Designing a nanobody against a DUF1858 domain-containing protein

Target sequence: MPKITKDTTLAEILKYSEAEKILAKYNLPCLGCPFAKFEMENLKIGEVCKMYNIDLKNLLKELNKIYSK

Starting nanobody, numbered sequentially along the chain: QVQLVESGGGSVQAGGSLRLSCAASGTTDGIVHLGWFRQAPGKEREGVAALRLDLDRTYYADSVKGRFTVSLDNAKNTVYLQMNSLKPEDTALYYCAAYQLLRTPGGRLEEQVYWGQGTQVTVSA

Predicted starting complex, target first:
């Protein structure tokens, strides 16, 4: 189970269904919009959090807590 | 609140070119994505090319890379799709789409997606 960092792509994170729930909890926009596929393949989670003023530190903590088991 | 009006579709022989236009009007503030999608009969709608305006990035489907170019005329709020070296496989109904993201007074982000009516592109062998 790979560690998730600011440089992990959305595509890698979204391979795991539990991660999708966490991303939705943090109100990431366009998870289901028509442009989502382009975004997933091209953006890193650190970039996304910066763009949308999302708490990267806590998001990474939650994502990694689930996958550390 | 955003209207998208497409033009430029038509019929062309394989190897030919077409240029699609999509004029955006209305309350266009906050548009983050502008782009082109297509749907052939019996197939799912697929992304063709798109602009990420706030990052000044372009995206292309692998099947059109090197042949299609998406661009924007900011003064006219018009996105274009230049389609070169057309193949019969490019035959589809082409849609313009916009994704708008606005911050409300309460600080929440509101998402809206807008679609044009579609313009038919037909490429004969």
């Amino acid at each position: 189970m790979p560690k998730i960092t600011k440089d992990t792509t959305l595509a890698e994170i979204l391979k795991y269904s539990e991660a999708e729930k966490i991303l939705a909890k943090y109100n990431l926009p366009c998870l289901g919009c028509p442009f989502a596929k382009f975004e997933m393949e091209n953006l890193k989670i650190g970039e996304v959090c910066k763009m949308y003023n999302i708490d990267l530190k806590n998001l990474l903590k939650e994502l990694n807590k689930i996958y550390s088991k | 609140q955003v209207q998208l009006v497409e033009s430029g579709g038509g019929s062309v022989q394989a190897g030919g070119s077409l240029r699609l236009s999509c004029a955006a009007s209305g309350t266009t503030d906050g548009i983050v994505h502008l782009g082109w999608f297509r749907q052939a009969p019996g197939k799912e709608r697929e992304g063709v090319a798109a602009l990420r305006l706030d990052l000044d990035r372009t995206y292309y489907a692998d099947s059109v890379k090197g042949r299609f170019t998406v661009s924007l005329d900011n003064a006219k709020n018009t996105v274009y799709l230049q389609m070169n070296s057309l193949k019969p496989e490019d035959t589809a109904l082409y849609y313009c789409a916009a994704y708008q993201l606005l911050r409300t007074p309460g600080g929440r982000l509101e998402e809206q997606v807008y679609w044009g009516q579609g313009t038919q592109v037909t490429v004969s062998a």

All structures and binding outcomes here are computed predictions, not measurements.

1. Problem: Relative to the starting design, is the H33R, Y59S variant predicted to bind more tightly or more loosely? Solution: More loosely. In CDR1, binder H33 packs against target F35 and hydrogen-bonds to target E39. R33 forms a salt bridge with E39 and a hydrogen bond to target Y52, but binder R52 loses those same links, so the arginines may compete. In CDR2, the smaller S59 keeps target F38 but gives up N42. The starting design remains the working design.

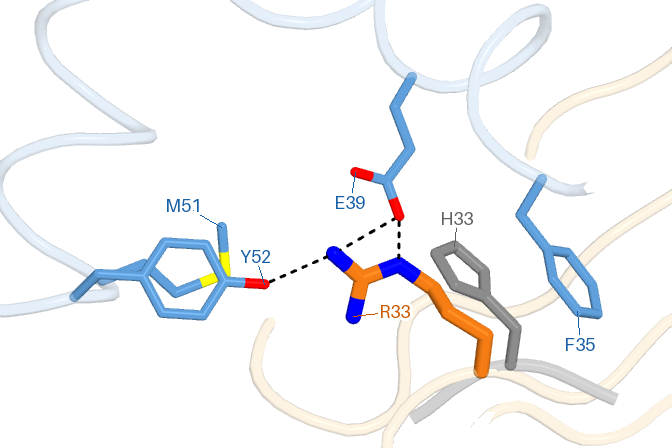
H33R beside target F35, E39, M51 and Y52, with the old side chain gray, the new one orange and target residues blue. Throughout, dashed lines are the polar contacts of just the one model drawn; a bond that most other predictions lack is treated as absent in the text.

2. Problem: Does H33Y tend to improve or spoil predicted binding? Solution: It improves it. Like histidine, tyrosine rests against target F35 and hydrogen-bonds to E39. Its larger ring may suit the phenylalanine better, though the contacts show no clear gain. H33Y enters the working design.

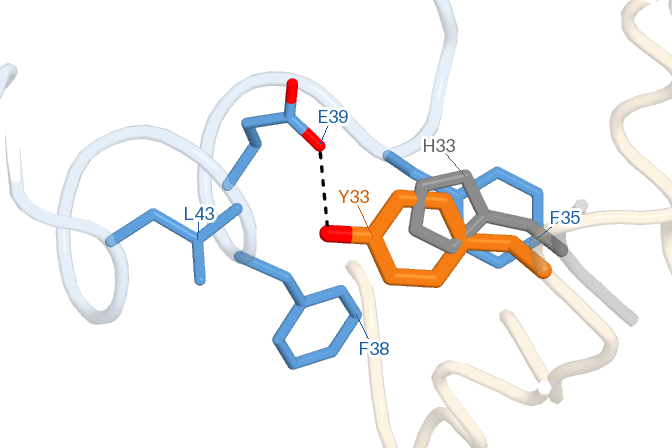
H33Y with target F35, F38, E39 and L43.

3. Problem: Is it true that R52N with L101Y would leave predicted binding unaffected? Solution: No, it would rise. In CDR2, N52 keeps arginine's contact with target M51 but drops the salt bridge to E39 and the hydrogen bond to Y52. Binder L55 now reaches target L43, perhaps using the freed space. In CDR3, Y101 lies against target P29 and Y52, as leucine did. Both replacements are kept and share the credit.

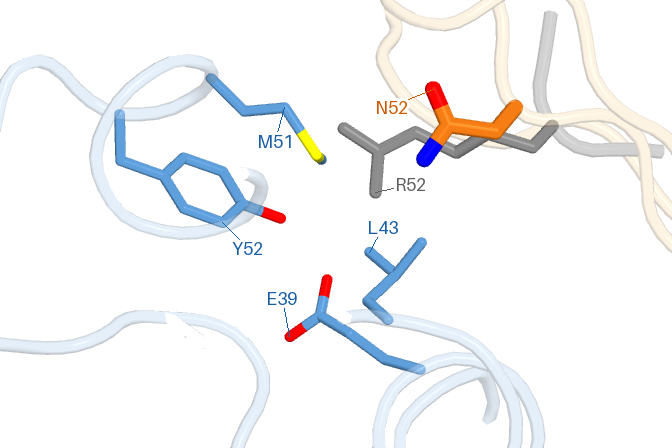
R52N with target E39, L43, M51 and Y52.

4. Problem: True or false: the Y33L, L55F design and the working design are predicted to bind about equally? Solution: False; the variant is expected to bind better. In CDR2, L55 touches only target L43 and M51, whereas F55 also covers E47, V48 and Y52, a largely hydrophobic patch that plausibly suits a broad ring. L33 loses the hydrogen bond to target E39 but adds contact with C30. Binder N52 now hydrogen-bonds to E39, and binder D54 gains contact with target M51 and a hydrogen bond to Y52. Both replacements carry forward.

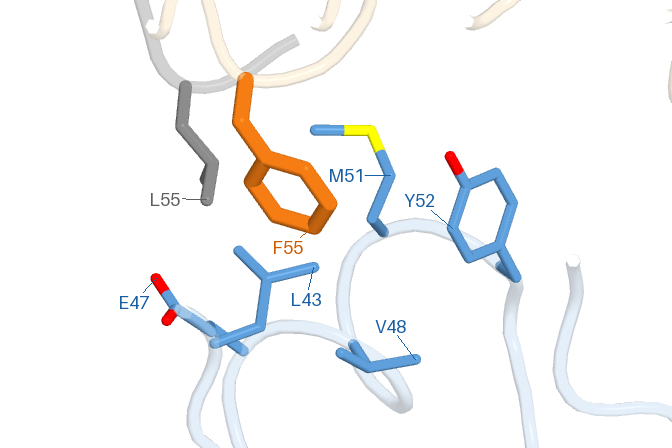
L55F with target L43, E47, V48, M51 and Y52.

5. Problem: Is the T104N, V113D design expected to keep, gain or lose binding? Solution: It is expected to gain. Both positions lie in CDR3. Residue 104 has no stable contact with the target before or after, and D113 sits against target P34 just as valine did. The contacts do not explain the gain. Both replacements join the working design.

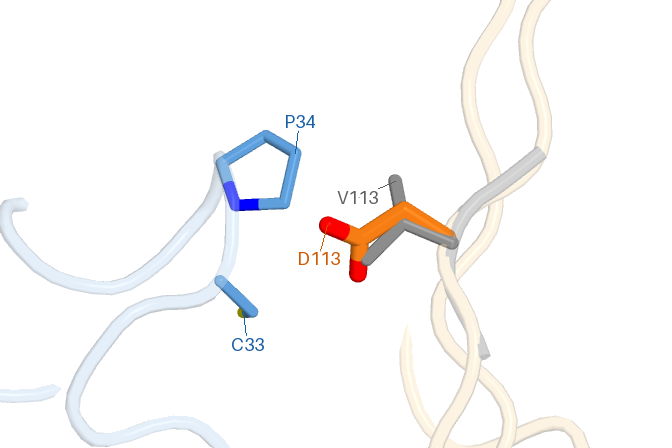
V113D with target C33 and P34.

6. Problem: If the L34I, F55Y design were made, would its modelled grip on the target loosen? Solution: No, it would stay about the same. Binder residue 34, in CDR1, only grazes target F35 either way. Y55 loses target V48 but covers the rest of phenylalanine's patch, suggesting that either ring serves. The working design is unchanged.

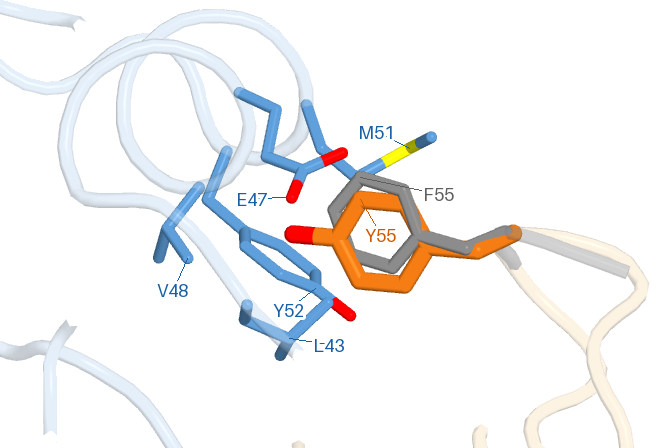
F55Y with target L43, E47, V48, M51 and Y52.

7. Problem: Relative to the working design, is the A50M variant predicted to be a tighter or a looser binder? Solution: Much looser. Binder A50, in CDR2, nestles against target F35 and F38. With methionine the complex cannot be modelled reliably, probably because those rings leave no room for a long side chain. A50 stays.

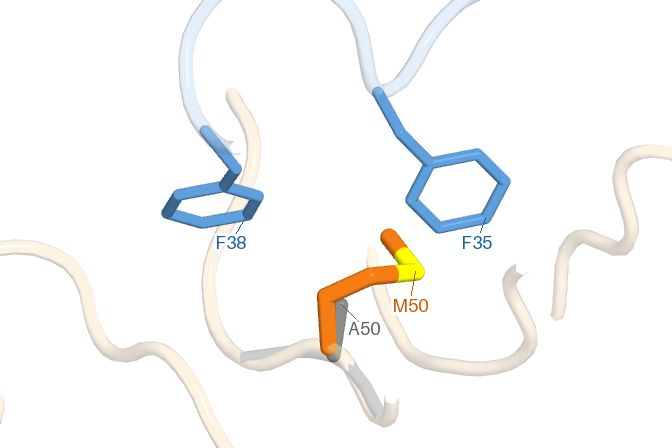
A50M with target F35 and F38, the variant overlaid on the earlier design's pose.

8. Problem: Does L33W with Y99M tend to improve or spoil predicted binding? Solution: It tends to spoil it. In CDR3, Y99 lies across target P29, C30, C33 and F35 and hydrogen-bonds to the C30 backbone; M99 retains only F35. The bulky W33 leaves target C30, reaches F38 and M51, and hydrogen-bonds to E39. The binder shifts, gaining contacts elsewhere but losing the hydrogen bonds from its N52 and D54. Either replacement could be responsible, and neither is kept.

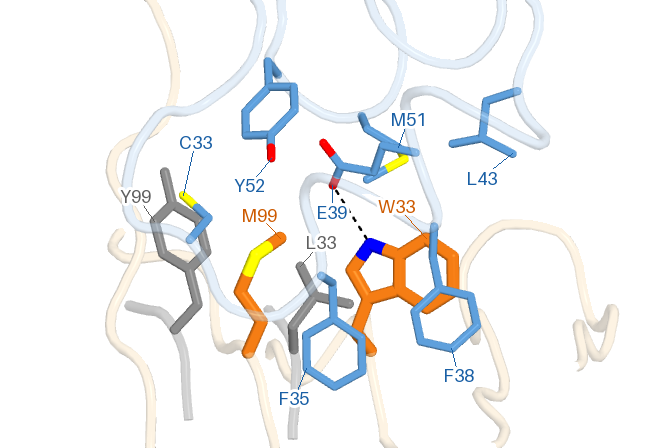
L33W and Y99M with target C33, F35, F38, E39, L43, M51 and Y52.

9. Problem: Is it true that G35P with D113T would leave predicted binding unaffected? Solution: No, it would drop sharply. In the working design, binder G35 in CDR1 brushes target F35, and D113 rests on target P34. The variant has no dependable pose to compare. Proline may distort the strand where glycine sits, but its effect is not isolated. Both replacements are discarded.

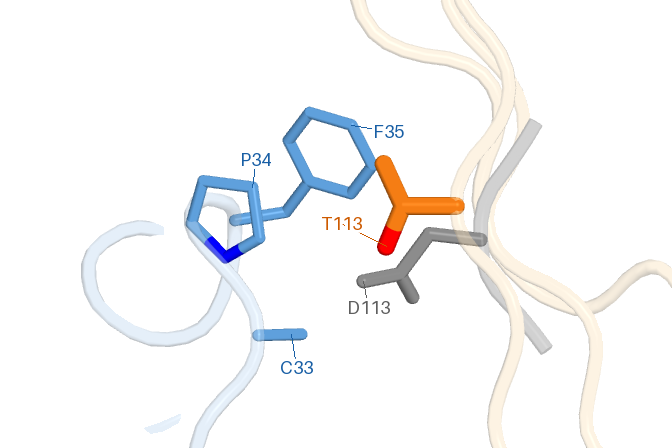
D113T with target C33, P34 and F35.

10. Problem: True or false: the L33V, R57T design and the working design are predicted to bind about equally? Solution: False; the variant is expected to bind worse. The shorter V33 keeps target F35 but no longer reaches C30 or E39. In CDR2, R57 forms a salt bridge with target E47 and a hydrogen bond to the N42 backbone; the short, neutral T57 makes no lasting contact. Either loss could matter, and the working design stands.

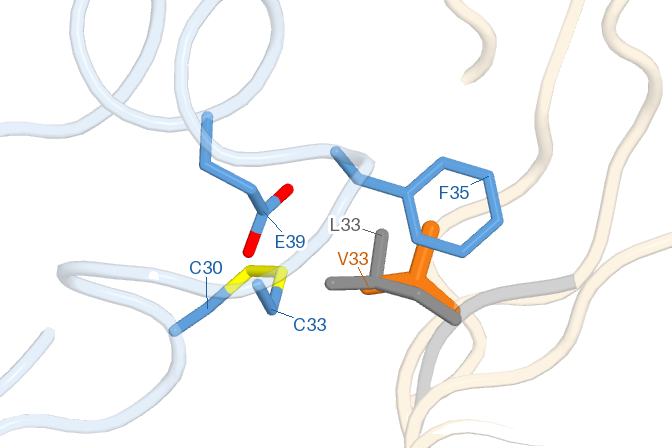
L33V with target C30, C33, F35 and E39.

11. Problem: Is the L33Y, Y59R design expected to keep, gain or lose binding? Solution: It is likely to lose binding. Y33 touches the same target residues as leucine. R59 keeps target F38 and N42, but trades tyrosine's packing and hydrogen bond at E39 for a hydrogen bond to N42. Binder F55 also slips off target V48 and Y52, which may contribute. Neither replacement is adopted.

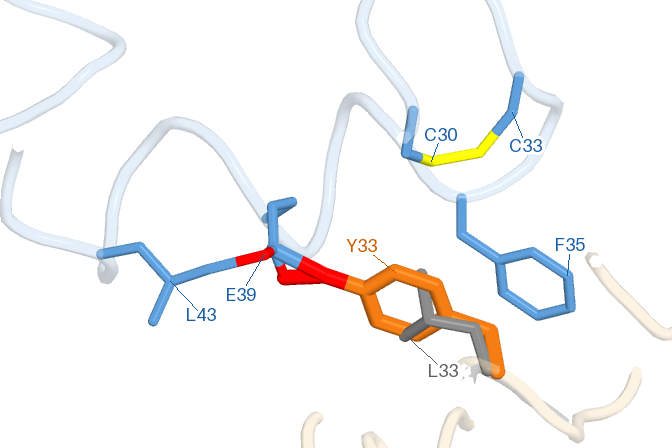
L33Y with target C30, C33, F35, E39 and L43.

12. Problem: If the L33Y, A97L design were made, would its modelled grip loosen? Solution: Yes, it would. In CDR3, A97 touches target F35, and L97 adds P34. Y33 gains a hydrogen bond to target E39 while binder N52 loses its own. F55 again leaves target V48 and Y52, so the shared L33Y may be what displaces it. The working design keeps L33 and A97.

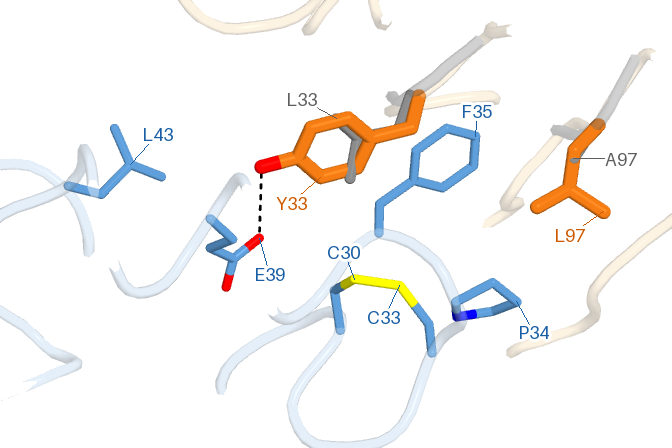
L33Y and A97L with target C30, C33, P34, F35, E39 and L43.

13. Problem: Relative to the working design, is the L34W, F55N variant predicted to bind more tightly or more loosely? Solution: Far more loosely. The small, polar N55 retains only target M51 from phenylalanine's patch, and binder D54 stops packing against target Y52. W34, like leucine, scarcely meets target F35. Losing the ring at 55 is a likely cause, though tryptophan could also strain the nanobody's core. Both are set aside.

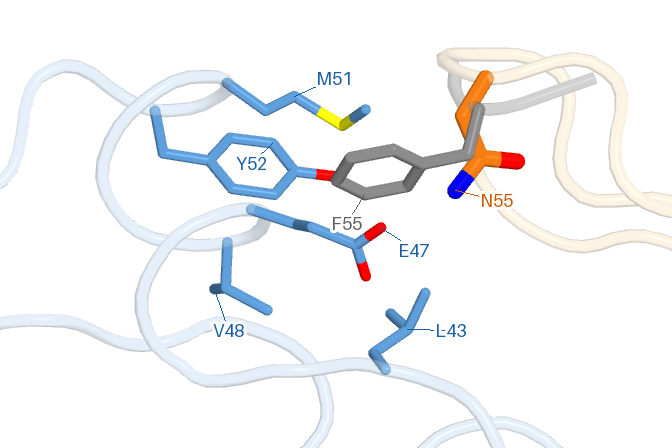
F55N with target L43, E47, V48, M51 and Y52.

14. Problem: Does R57T with A98G tend to improve or spoil predicted binding? Solution: It tends to spoil it. T57 again forfeits arginine's links to target E47 and N42. Residue 98, in CDR3, only skims target F35 either way, but glycine may loosen the loop: binder Y99 gains target P34 while losing P29 and its hydrogen bond to C30. Binder L33 also loses C30. Neither replacement is kept.

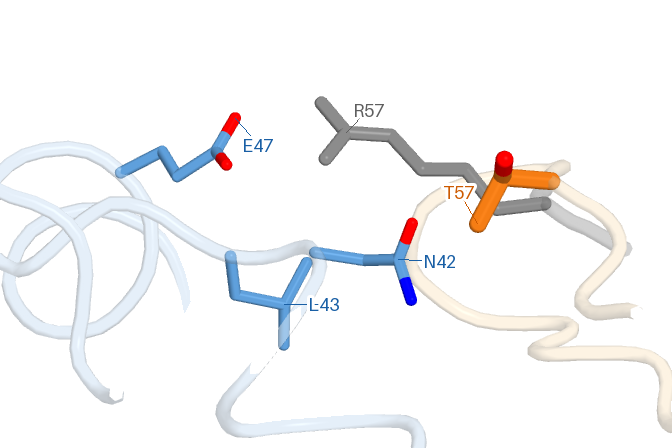
R57T with target N42, L43 and E47.

15. Problem: Is it true that D29F would leave predicted binding unaffected? Solution: Yes, essentially. Neither side chain at this CDR1 position holds a contact with the target, which probably explains why so large a chemical change matters so little. D29 stays.

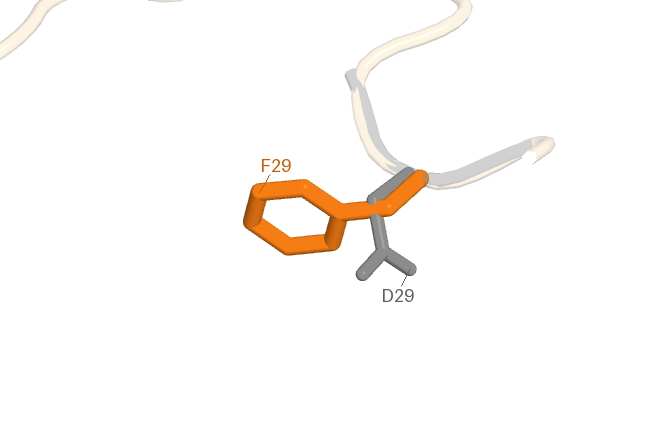
D29F, with no target residue near enough to draw.

16. Problem: True or false: the G35N, N52R design and the working design are predicted to bind about equally? Solution: False; the variant is expected to bind far worse. It yields no trustworthy pose, so the fate of binder N52's hydrogen bond to target E39 is unknown. Earlier designs accommodate R52, which casts suspicion on G35N: there may be no room for a side chain so near target F35. Neither replacement is adopted.

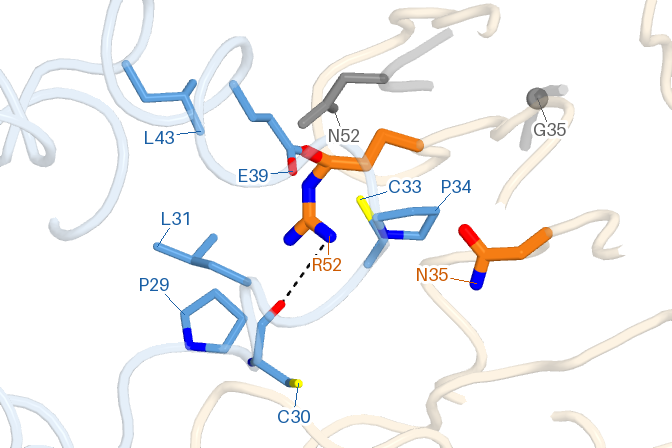
N52R and G35N with target P29, C30, L31, C33, P34, E39 and L43.

The best design overall is design 5, which differs from the start by H33L, R52N, L55F, L101Y, T104N and V113D. It is predicted to bind far better than the starting nanobody, and its interface is modelled with confidence.

Final sequence: QVQLVESGGGSVQAGGSLRLSCAASGTTDGIVLLGWFRQAPGKEREGVAALNLDFDRTYYADSVKGRFTVSLDNAKNTVYLQMNSLKPEDTALYYCAAYQYLRNPGGRLEEQDYWGQGTQVTVSA

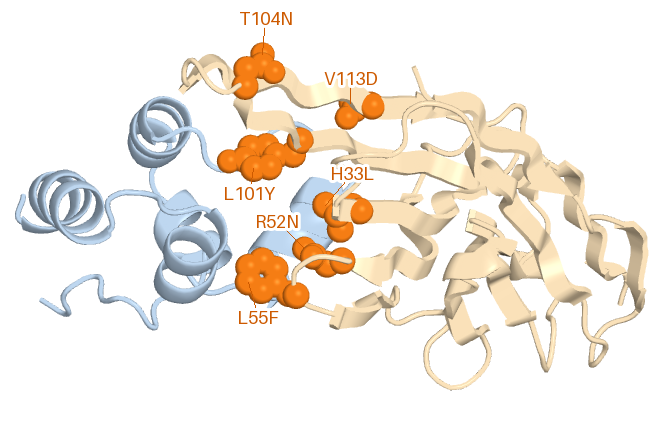
The whole final complex, with the target pale blue, the binder pale orange and side chains that differ from the start as orange spheres.

What does this target want from a binder? The predictions favor close hydrophobic packing around target P34, F35 and F38. Binder F37 and W115 in the framework supply rings, L33 supplies a medium-sized side chain, and small residues at 35, 50 and 97 appear to leave the necessary room. They also favor phenylalanine or tyrosine at binder 55, over the target's L43, M51 and Y52, and tyrosines at 99 and 101 along the target loop containing P29.

Around this packing, the favored polar partners are binder N52 and Y59 for target E39, D54 for target Y52, and R57 for target E47. Binder D113 sits beside target P34, though its benefit is unexplained, and position 29 appears tolerant.

The predictions argue most directly against a long side chain at binder 50. From paired replacements, they also caution against replacing G35, enlarging A97, shortening R57, moving away from leucine at 33 once F55 is present, or giving up the rings at 55, 59 and 99.